Redesigning a minibinder against ribosome-binding factor A

A lone tyrosine sits among charged side chains on the strands of this site on ribosome-binding factor A, from Gammaproteobacteria. Nearby, a target helix presents a hydrophobic face bordered by acidic residues.

Target sequence: MPKEFSRTERVGELIQRELSKLIQREIKDPRIGILTISEVRATKDLAYAKVYISMLAKDESEIVAAVKVLNNAAKFLRTQLAKTVKLRKVPELTFLFDKSVTEGPKLVGLIDKAIEQDKKFNEE

Starting minibinder, 65 residues: GDAALDAVFDAFQSGGMSPRDMVRLLKRRLRRIEGGDEEVSRRYREIFRRYFDENDLDFESYWNQ

Co-folded model of the target and the binder:
Amino acid sequence: MPKEFSRTERVGELIQRELSKLIQREIKDPRIGILTISEVRATKDLAYAKVYISMLAKDESEIVAAVKVLNNAAKFLRTQLAKTVKLRKVPELTFLFDKSVTEGPKLVGLIDKAIEQDKKFNEE
Amino acid sequence: GDAALDAVFDAFQSGGMSPRDMVRLLKRRLRRIEGGDEEVSRRYREIFRRYFDENDLDFESYWNQ
């Protein structure tokens, strides 16, 4: 049997999908570019949720500025989210820069290469 | 070998990711490894654990958050 997702994981995925639509539709600040929500981590009691974001073709300072804009809109976004999701409690939102998305691809490439080199050595 | 792992650890240091960001990267990568290739997954966990150990960080504490 496949492993069941926890309730908090399912809630996080739901919020991720709906919040992506809401931000794109409702937030008109030009500092908000093409945004990716990479993860939503909700607490077990659903009081709080961390929303990790990155943006296409933006440097770190621009992403930090966008995060500030989103956090200033967090209460408004929570209110809009409550209209679209069927949750007994909608968590308070905090937006965070996902540095693992901007730095991760290079690192994953280096690790994959190291693992691949060990495989080829062992096969000889 | 060691040279490839040194490059990985140099990238960890220079990349500016917190230990929490590193664990999030690892968890995300493990979910994307198709078929749950246990050898590749084990090697990923071993590399991150070695880095954490070398920096006096408790990998299990961050993993279980």

All structures and shifts in binding described here are computational predictions, not experimental observations. Each variant is built from, and compared with, the best design so far, called the working design. Changed residues belong to the binder, and the partners they touch belong to the target.

1. Arg20Ser/Leu25Arg/Arg28Lys alters binder helix 2, where Arg20 lies near the like-charged target Arg41, Leu25 rests on Gly104 and Leu107, and Arg28 hydrogen-bonds to Ser100. Computed binding goes down sharply. No reliable pose emerges; placing a charge against the hydrophobic face is one plausible cause.

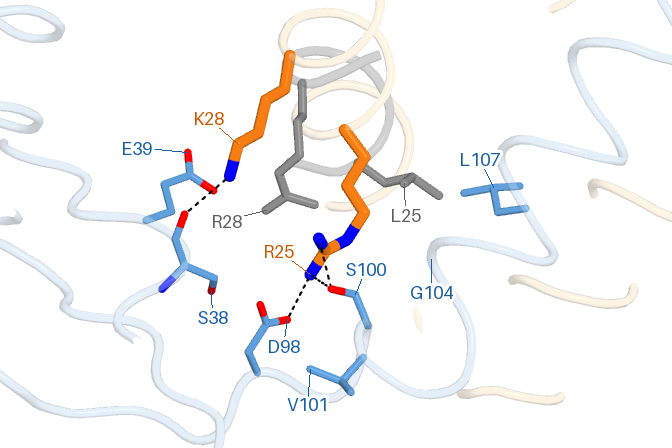
Leu25Arg and Arg28Lys near target Ser100, Gly104 and Leu107, with old side chains gray, new ones orange and target residues blue. In every panel, a dashed line is a polar contact in that particular model; the discussion ignores those that don't recur across predictions.

2. Val8Tyr/Gly16Glu/Arg28His replaces a helix 1 valine touching target Leu110 and Ile111, a loop glycine whose backbone bonds to Lys99, and the arginine that reaches Ser100. The calculation strongly disfavors it. Its placement is uncertain, and although tyrosine may crowd the target helix, no single change can be blamed.

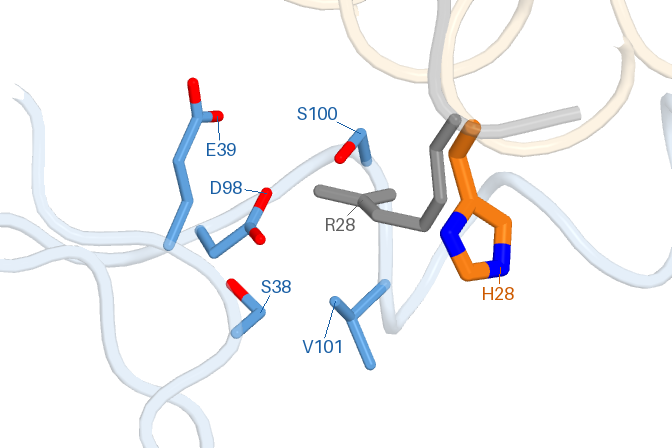
Arg28His, overlaid on the earlier pose, near target Asp98 and Ser100.

3. Arg20His/Arg28Glu/Asp37Leu changes the arginines near target Arg41 and Ser100, plus a loop aspartate grazing Lys119. Computed binding falls steeply. The binder has no dependable pose, perhaps partly because it loses positive charge near acidic target Glu39 and Asp98.

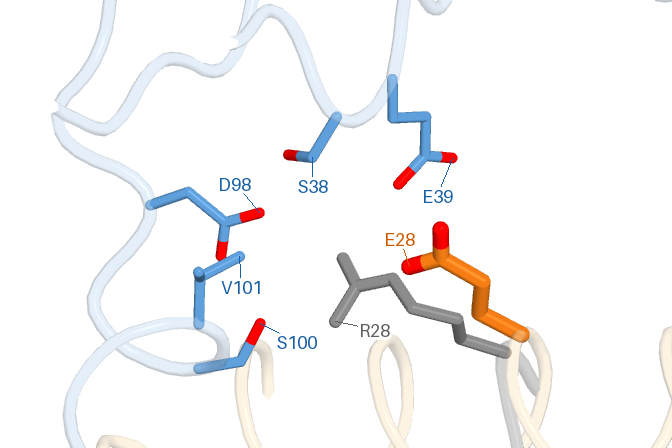
Arg28Glu, overlaid on the earlier pose, near target Glu39, Asp98 and Ser100.

4. Arg28Glu/Arg29Lys changes the partner of target Ser100 and the next arginine, which lies against Val108 and forms a salt bridge with Asp112. Computed binding goes down. The new contacts are unclear, but glutamate may repel nearby target acids, and lysine has a shorter reach than arginine.

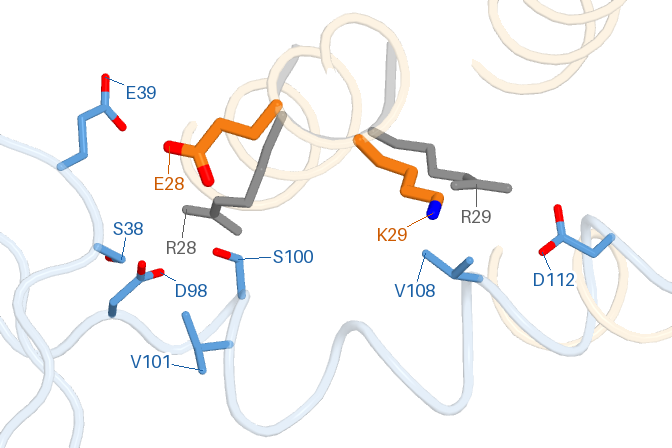
Arg28Glu and Arg29Lys, overlaid on the earlier pose, near target Ser100, Val108 and Asp112.

5. Phe12Trp/Asp21Ile/Leu25Glu alters a helix 1 ring on target Leu107 and Ile111, a helix 2 aspartate brushing Lys99 and Ser100, and the leucine on Gly104 and Leu107. The calculation disfavors this variant. It finds no convincing pose, possibly because burying glutamate against a nonpolar surface is costly.

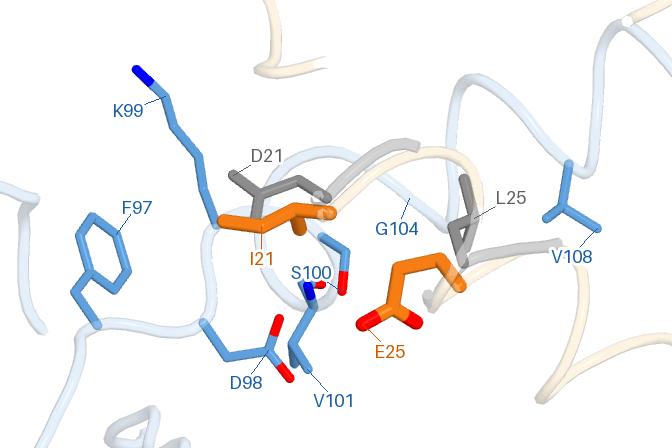
Asp21Ile and Leu25Glu, overlaid on the earlier pose, near target Lys99, Ser100 and Gly104.

6. In Ala4Pro/Arg43His/Phe48Ala, the helix 1 alanine touches target Ala114, while in helix 3 Arg43 meets Ile115 and pairs with Asp118, and Phe48 covers Ile111. Computed binding drops. The pose is unresolved; proline may disturb its helix, and the shorter side chains may sacrifice packing and a salt bridge.

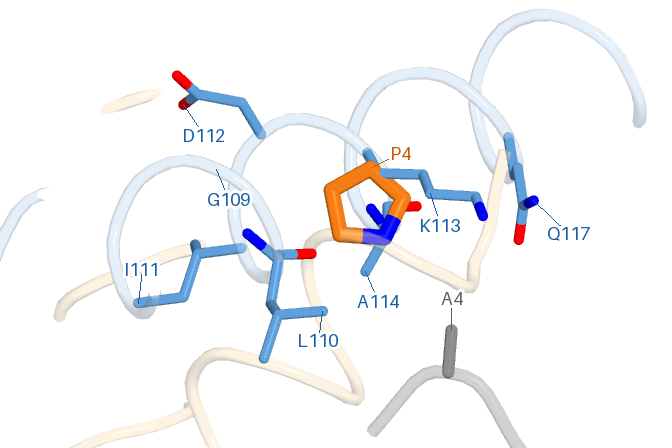
Ala4Pro, overlaid on the earlier pose, near target Ala114 and Gln117.

7. Arg24Ala/Arg28Ala/Tyr44Val trims three side chains. Binder Arg24 bridges to target Glu39 and Asp98 and leans on Tyr52, Arg28 bonds to Ser100, and Tyr44 contacts Ile111, Ile115 and Asp112. Computed binding goes far down. No trustworthy pose remains, probably because polar and hydrophobic anchors vanish together.

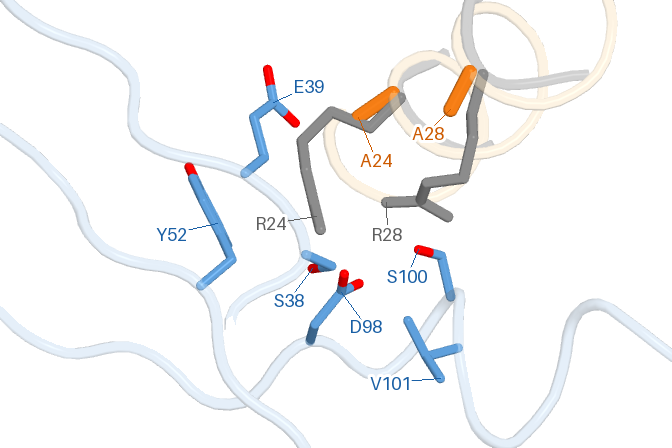
Arg24Ala and Arg28Ala, overlaid on the earlier pose, near target Glu39, Tyr52 and Asp98.

8. Phe12Ile alone replaces the ring lying on target Leu107 and Ile111. Computed binding goes up, and this becomes the working design. Ile12 touches only Leu107. Binder Arg20 now packs against target Arg41, Gln65 hydrogen-bonds to it, and Arg24 packs against Asp98, while Gly16 loses its bond to Lys99. The smaller side chain may let the binder settle better elsewhere.

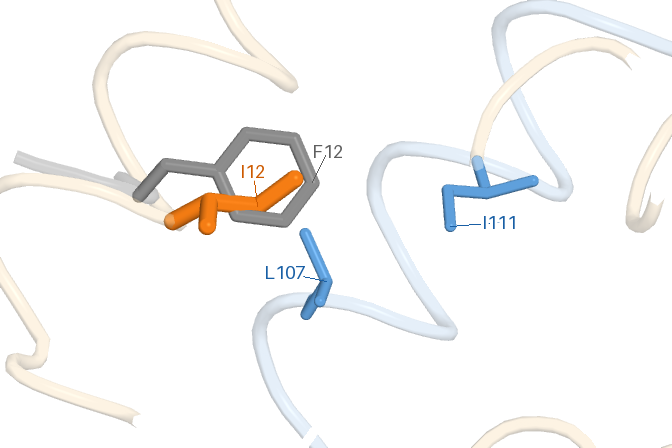
Phe12Ile beside target Leu107 and Ile111.

9. Ile12Tyr/Tyr44Trp enlarges the residue on target Leu107 and the helix 3 tyrosine, which covers Ile111 and Ile115 and hydrogen-bonds to Asp112 and the Val108 backbone. The pair is heavily disfavored by the calculation. With no firm pose, crowding along the target helix and loss of the Tyr44 hydroxyl are only candidate explanations.

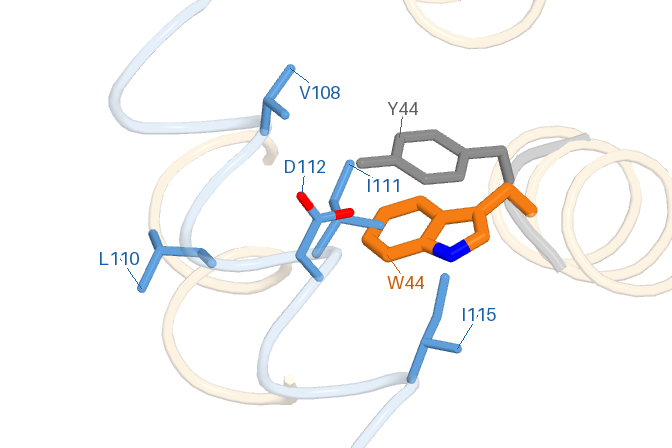
Tyr44Trp, overlaid on the earlier pose, near target Ile111, Asp112 and Ile115.

10. Ile12Phe/Gly15Tyr/Gln65Glu restores the ring by target Leu107, enlarges a loop glycine skimming Lys99 and Glu103, and replaces the terminal glutamine bonded to Arg41. Computed binding declines sharply. Contacts cannot be assigned, but undoing Phe12Ile probably contributes, and tyrosine may strain the loop.

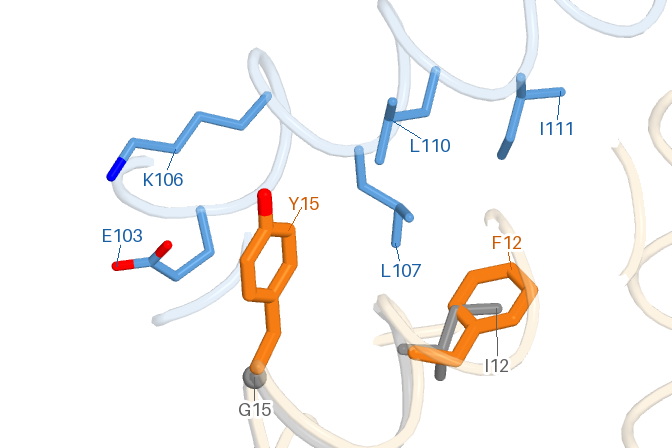
Ile12Phe and Gly15Tyr near target Glu103, Leu107 and Ile111.

11. Ser18Pro/Asp21Ala changes a loop serine with no lasting target contact and an aspartate that touches Lys99 but sits near the like-charged Asp98. The calculation favors the pair, and both are kept. The pose shifts: Pro18 nestles against target Glu39, Tyr52 and Asp98, while Ala21 just brushes Ser100. Binder Gly16 pairs backbones with Lys99, and Arg24 loses its bridge to Glu39. A stiffer loop and reduced repulsion could both help.

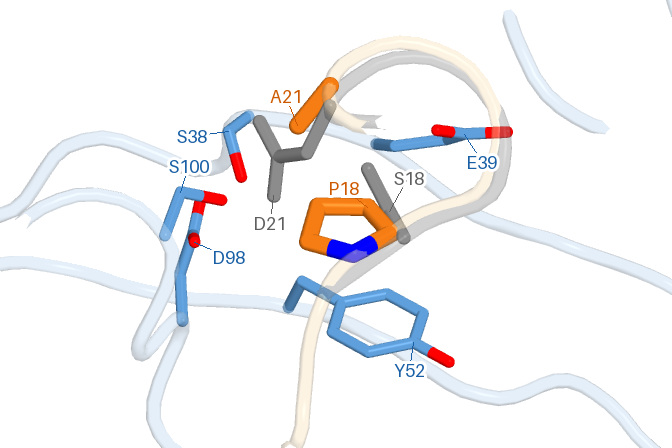
Ser18Pro and Asp21Ala near target Glu39, Tyr52 and Asp98, with the old binder overlaid on the new pose.

12. Arg20Glu/Val40Ile/Asn55Trp changes an arginine now salt-bridged to target Glu13 and Glu39, plus two helix 3 residues: a valine on Ile115 and an asparagine bonded through the backbone to Arg41. Computed binding goes down steeply. No clear pose results, and charge reversal beside two target glutamates is a likely contributor.

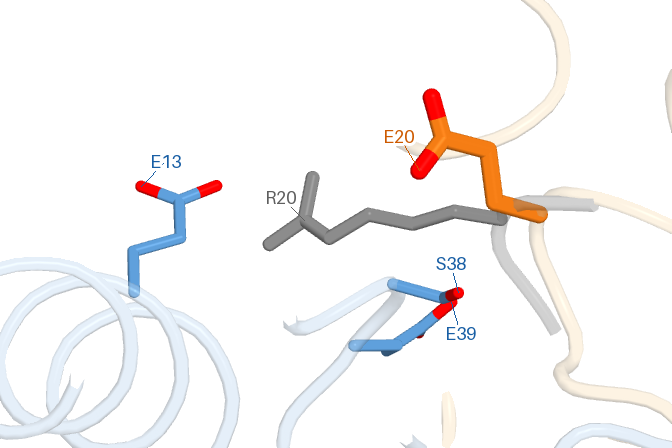
Arg20Glu near target Glu13, Ser38 and Glu39.

13. Met17Lys/Arg20Asn/Tyr62Arg replaces a loop methionine on target Ser100, Glu103 and Gly104, the same bridging arginine, and a helix 4 tyrosine hydrogen-bonded to Glu39. The variant is strongly disfavored by the calculation. It cannot be placed reliably, perhaps because Glu39 loses partners while the loop trades nonpolar packing for charge.

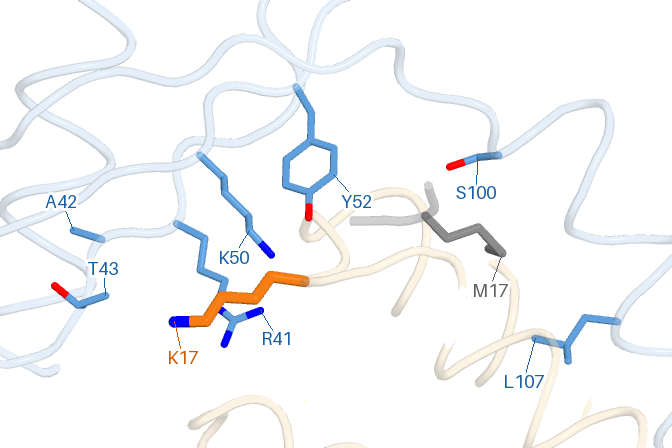
Met17Lys, overlaid on the earlier pose, with target Tyr52, Ser100 and Leu107.

14. Gly16Glu/Met22Gln/Leu25Ile alters the glycine paired with target Lys99, a helix 2 methionine without a regular partner, and the leucine on Gly104, Leu107 and Val108. Computed binding rises, and all three carry forward. Glu16 keeps the backbone bond and adds a salt bridge to Lys99, despite nearby target Glu103. Gln22 reaches Leu107 and Ile25 retains the leucine's partners, although binder Asp37 loses a bridge to Lys119. The new charge pair may help, but Gly16Glu also appears in disfavored variant 2, so context seems to matter.

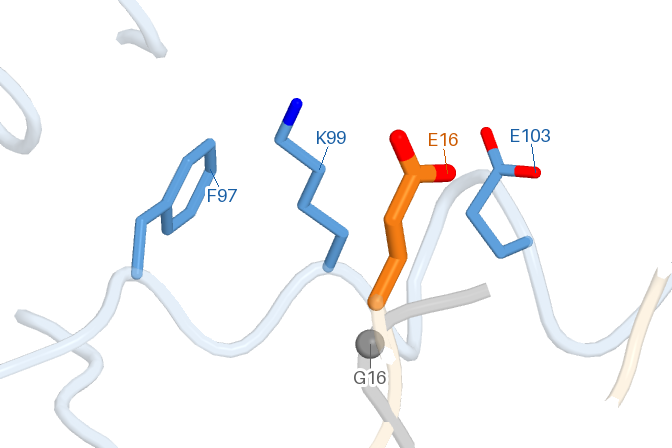
Gly16Glu near target Phe97, Lys99 and Glu103.

15. Ala3Pro/Ala4Gly/Val40Gln changes the alanine on target Ala114, at position 4, and two residues currently without stable target contacts. Computed binding goes down. Gly4 only skims Ala114 and Gln117, Gln40 touches Ile115 and hydrogen-bonds to Asp118, and binder Asp2 approaches that same acid. Adjacent proline and glycine may loosen helix 1 enough to outweigh the added contacts.

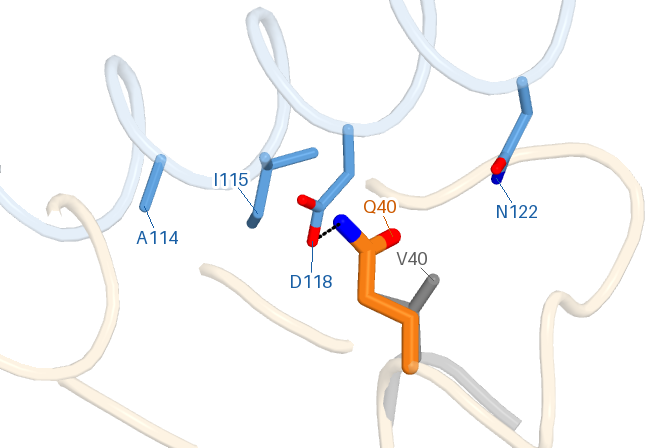
Val40Gln near target Ile115, Asp118 and Asn122.

16. Gly1Ser/Ala3Pro replaces the first residue, whose backbone bonds to target Gln117, and an alanine with no consistent partner. The calculation disfavors it. Neither new residue holds a target contact. The lost bond may matter, as may Ala3Pro, shared with the previous variant but not tested alone.

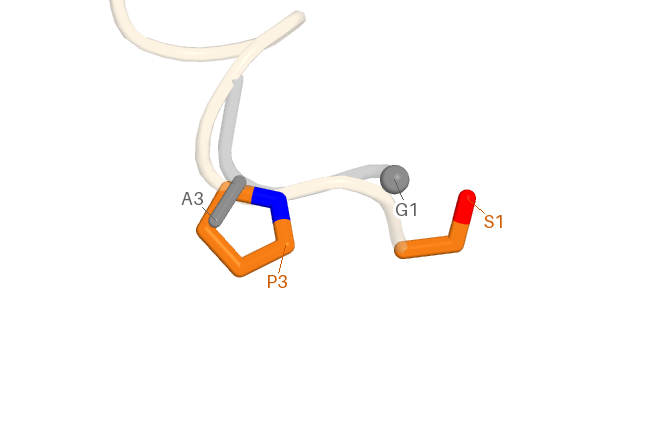
Gly1Ser and Ala3Pro, with the old binder overlaid on the new pose and no target residue close enough to draw.

17. Ala4Gly/Ile12Leu/Ile33Leu changes residues in helices 1 and 2 that rest on target Ala114, Leu107 and Ile115, respectively. Computed binding goes up, making this the working design. Both leucines keep their predecessors' partners, while Gly4 makes only glancing contact. Binder Leu26 now reaches Ile111 and Glu16 packs against Glu103, though Asp2 again nears Asp118. The leucines' different branching may improve the fit, but no change is isolated.

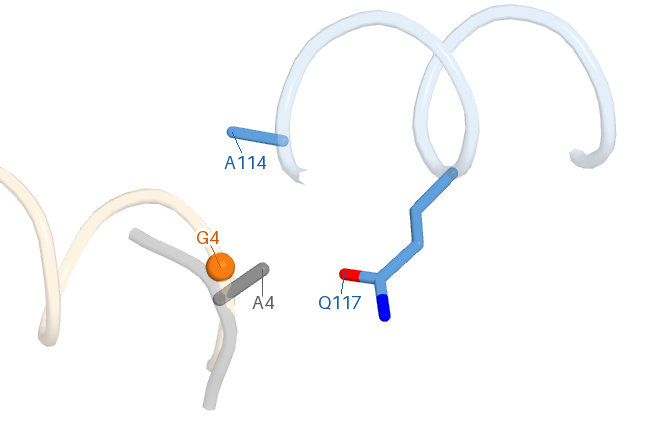
Ala4Gly near target Ala114 and Gln117.

Variant 17 is the best overall, with computed binding far above the start. It carries Ala4Gly/Phe12Leu/Gly16Glu/Ser18Pro/Asp21Ala/Met22Gln/Leu25Ile/Ile33Leu.

Final sequence: GDAGLDAVFDALQSGEMPPRAQVRILKRRLRRLEGGDEEVSRRYREIFRRYFDENDLDFESYWNQ

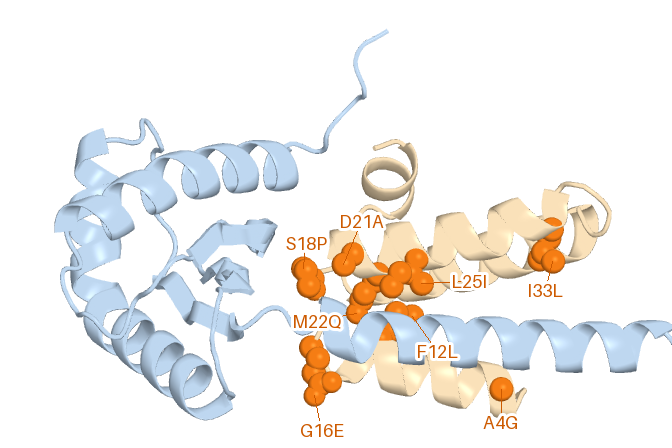
The final complex, with the target pale blue, the binder pale orange and side chains that differ from the start as orange spheres.

Along the target helix, from Gly104 to Ile115, the predictions favor medium-sized aliphatic side chains at binder positions 8, 12, 25, 26 and 33, together with Tyr44. Position 12 gives the cleanest evidence, since isoleucine alone is favored over phenylalanine. Around this face, binder Arg29, Arg43 and Asp37 supply opposite charges to target Asp112, Asp118 and Lys119.

Toward the strands, the favored design lays Pro18 and Pro19 on target Tyr52 and Glu39, with binder Arg20 and Tyr62 also holding Glu39. Binder Glu16 pairs with target Lys99, Met17 covers the start of the target helix, and position 21 is small and neutral.

The predictions argue against charge at binder position 25, bulky rings at 12, acids at 20 or 28, proline at 3 or 4, and replacing Tyr44. Most of these warnings come from combined changes, so each describes a likely risk rather than an isolated effect.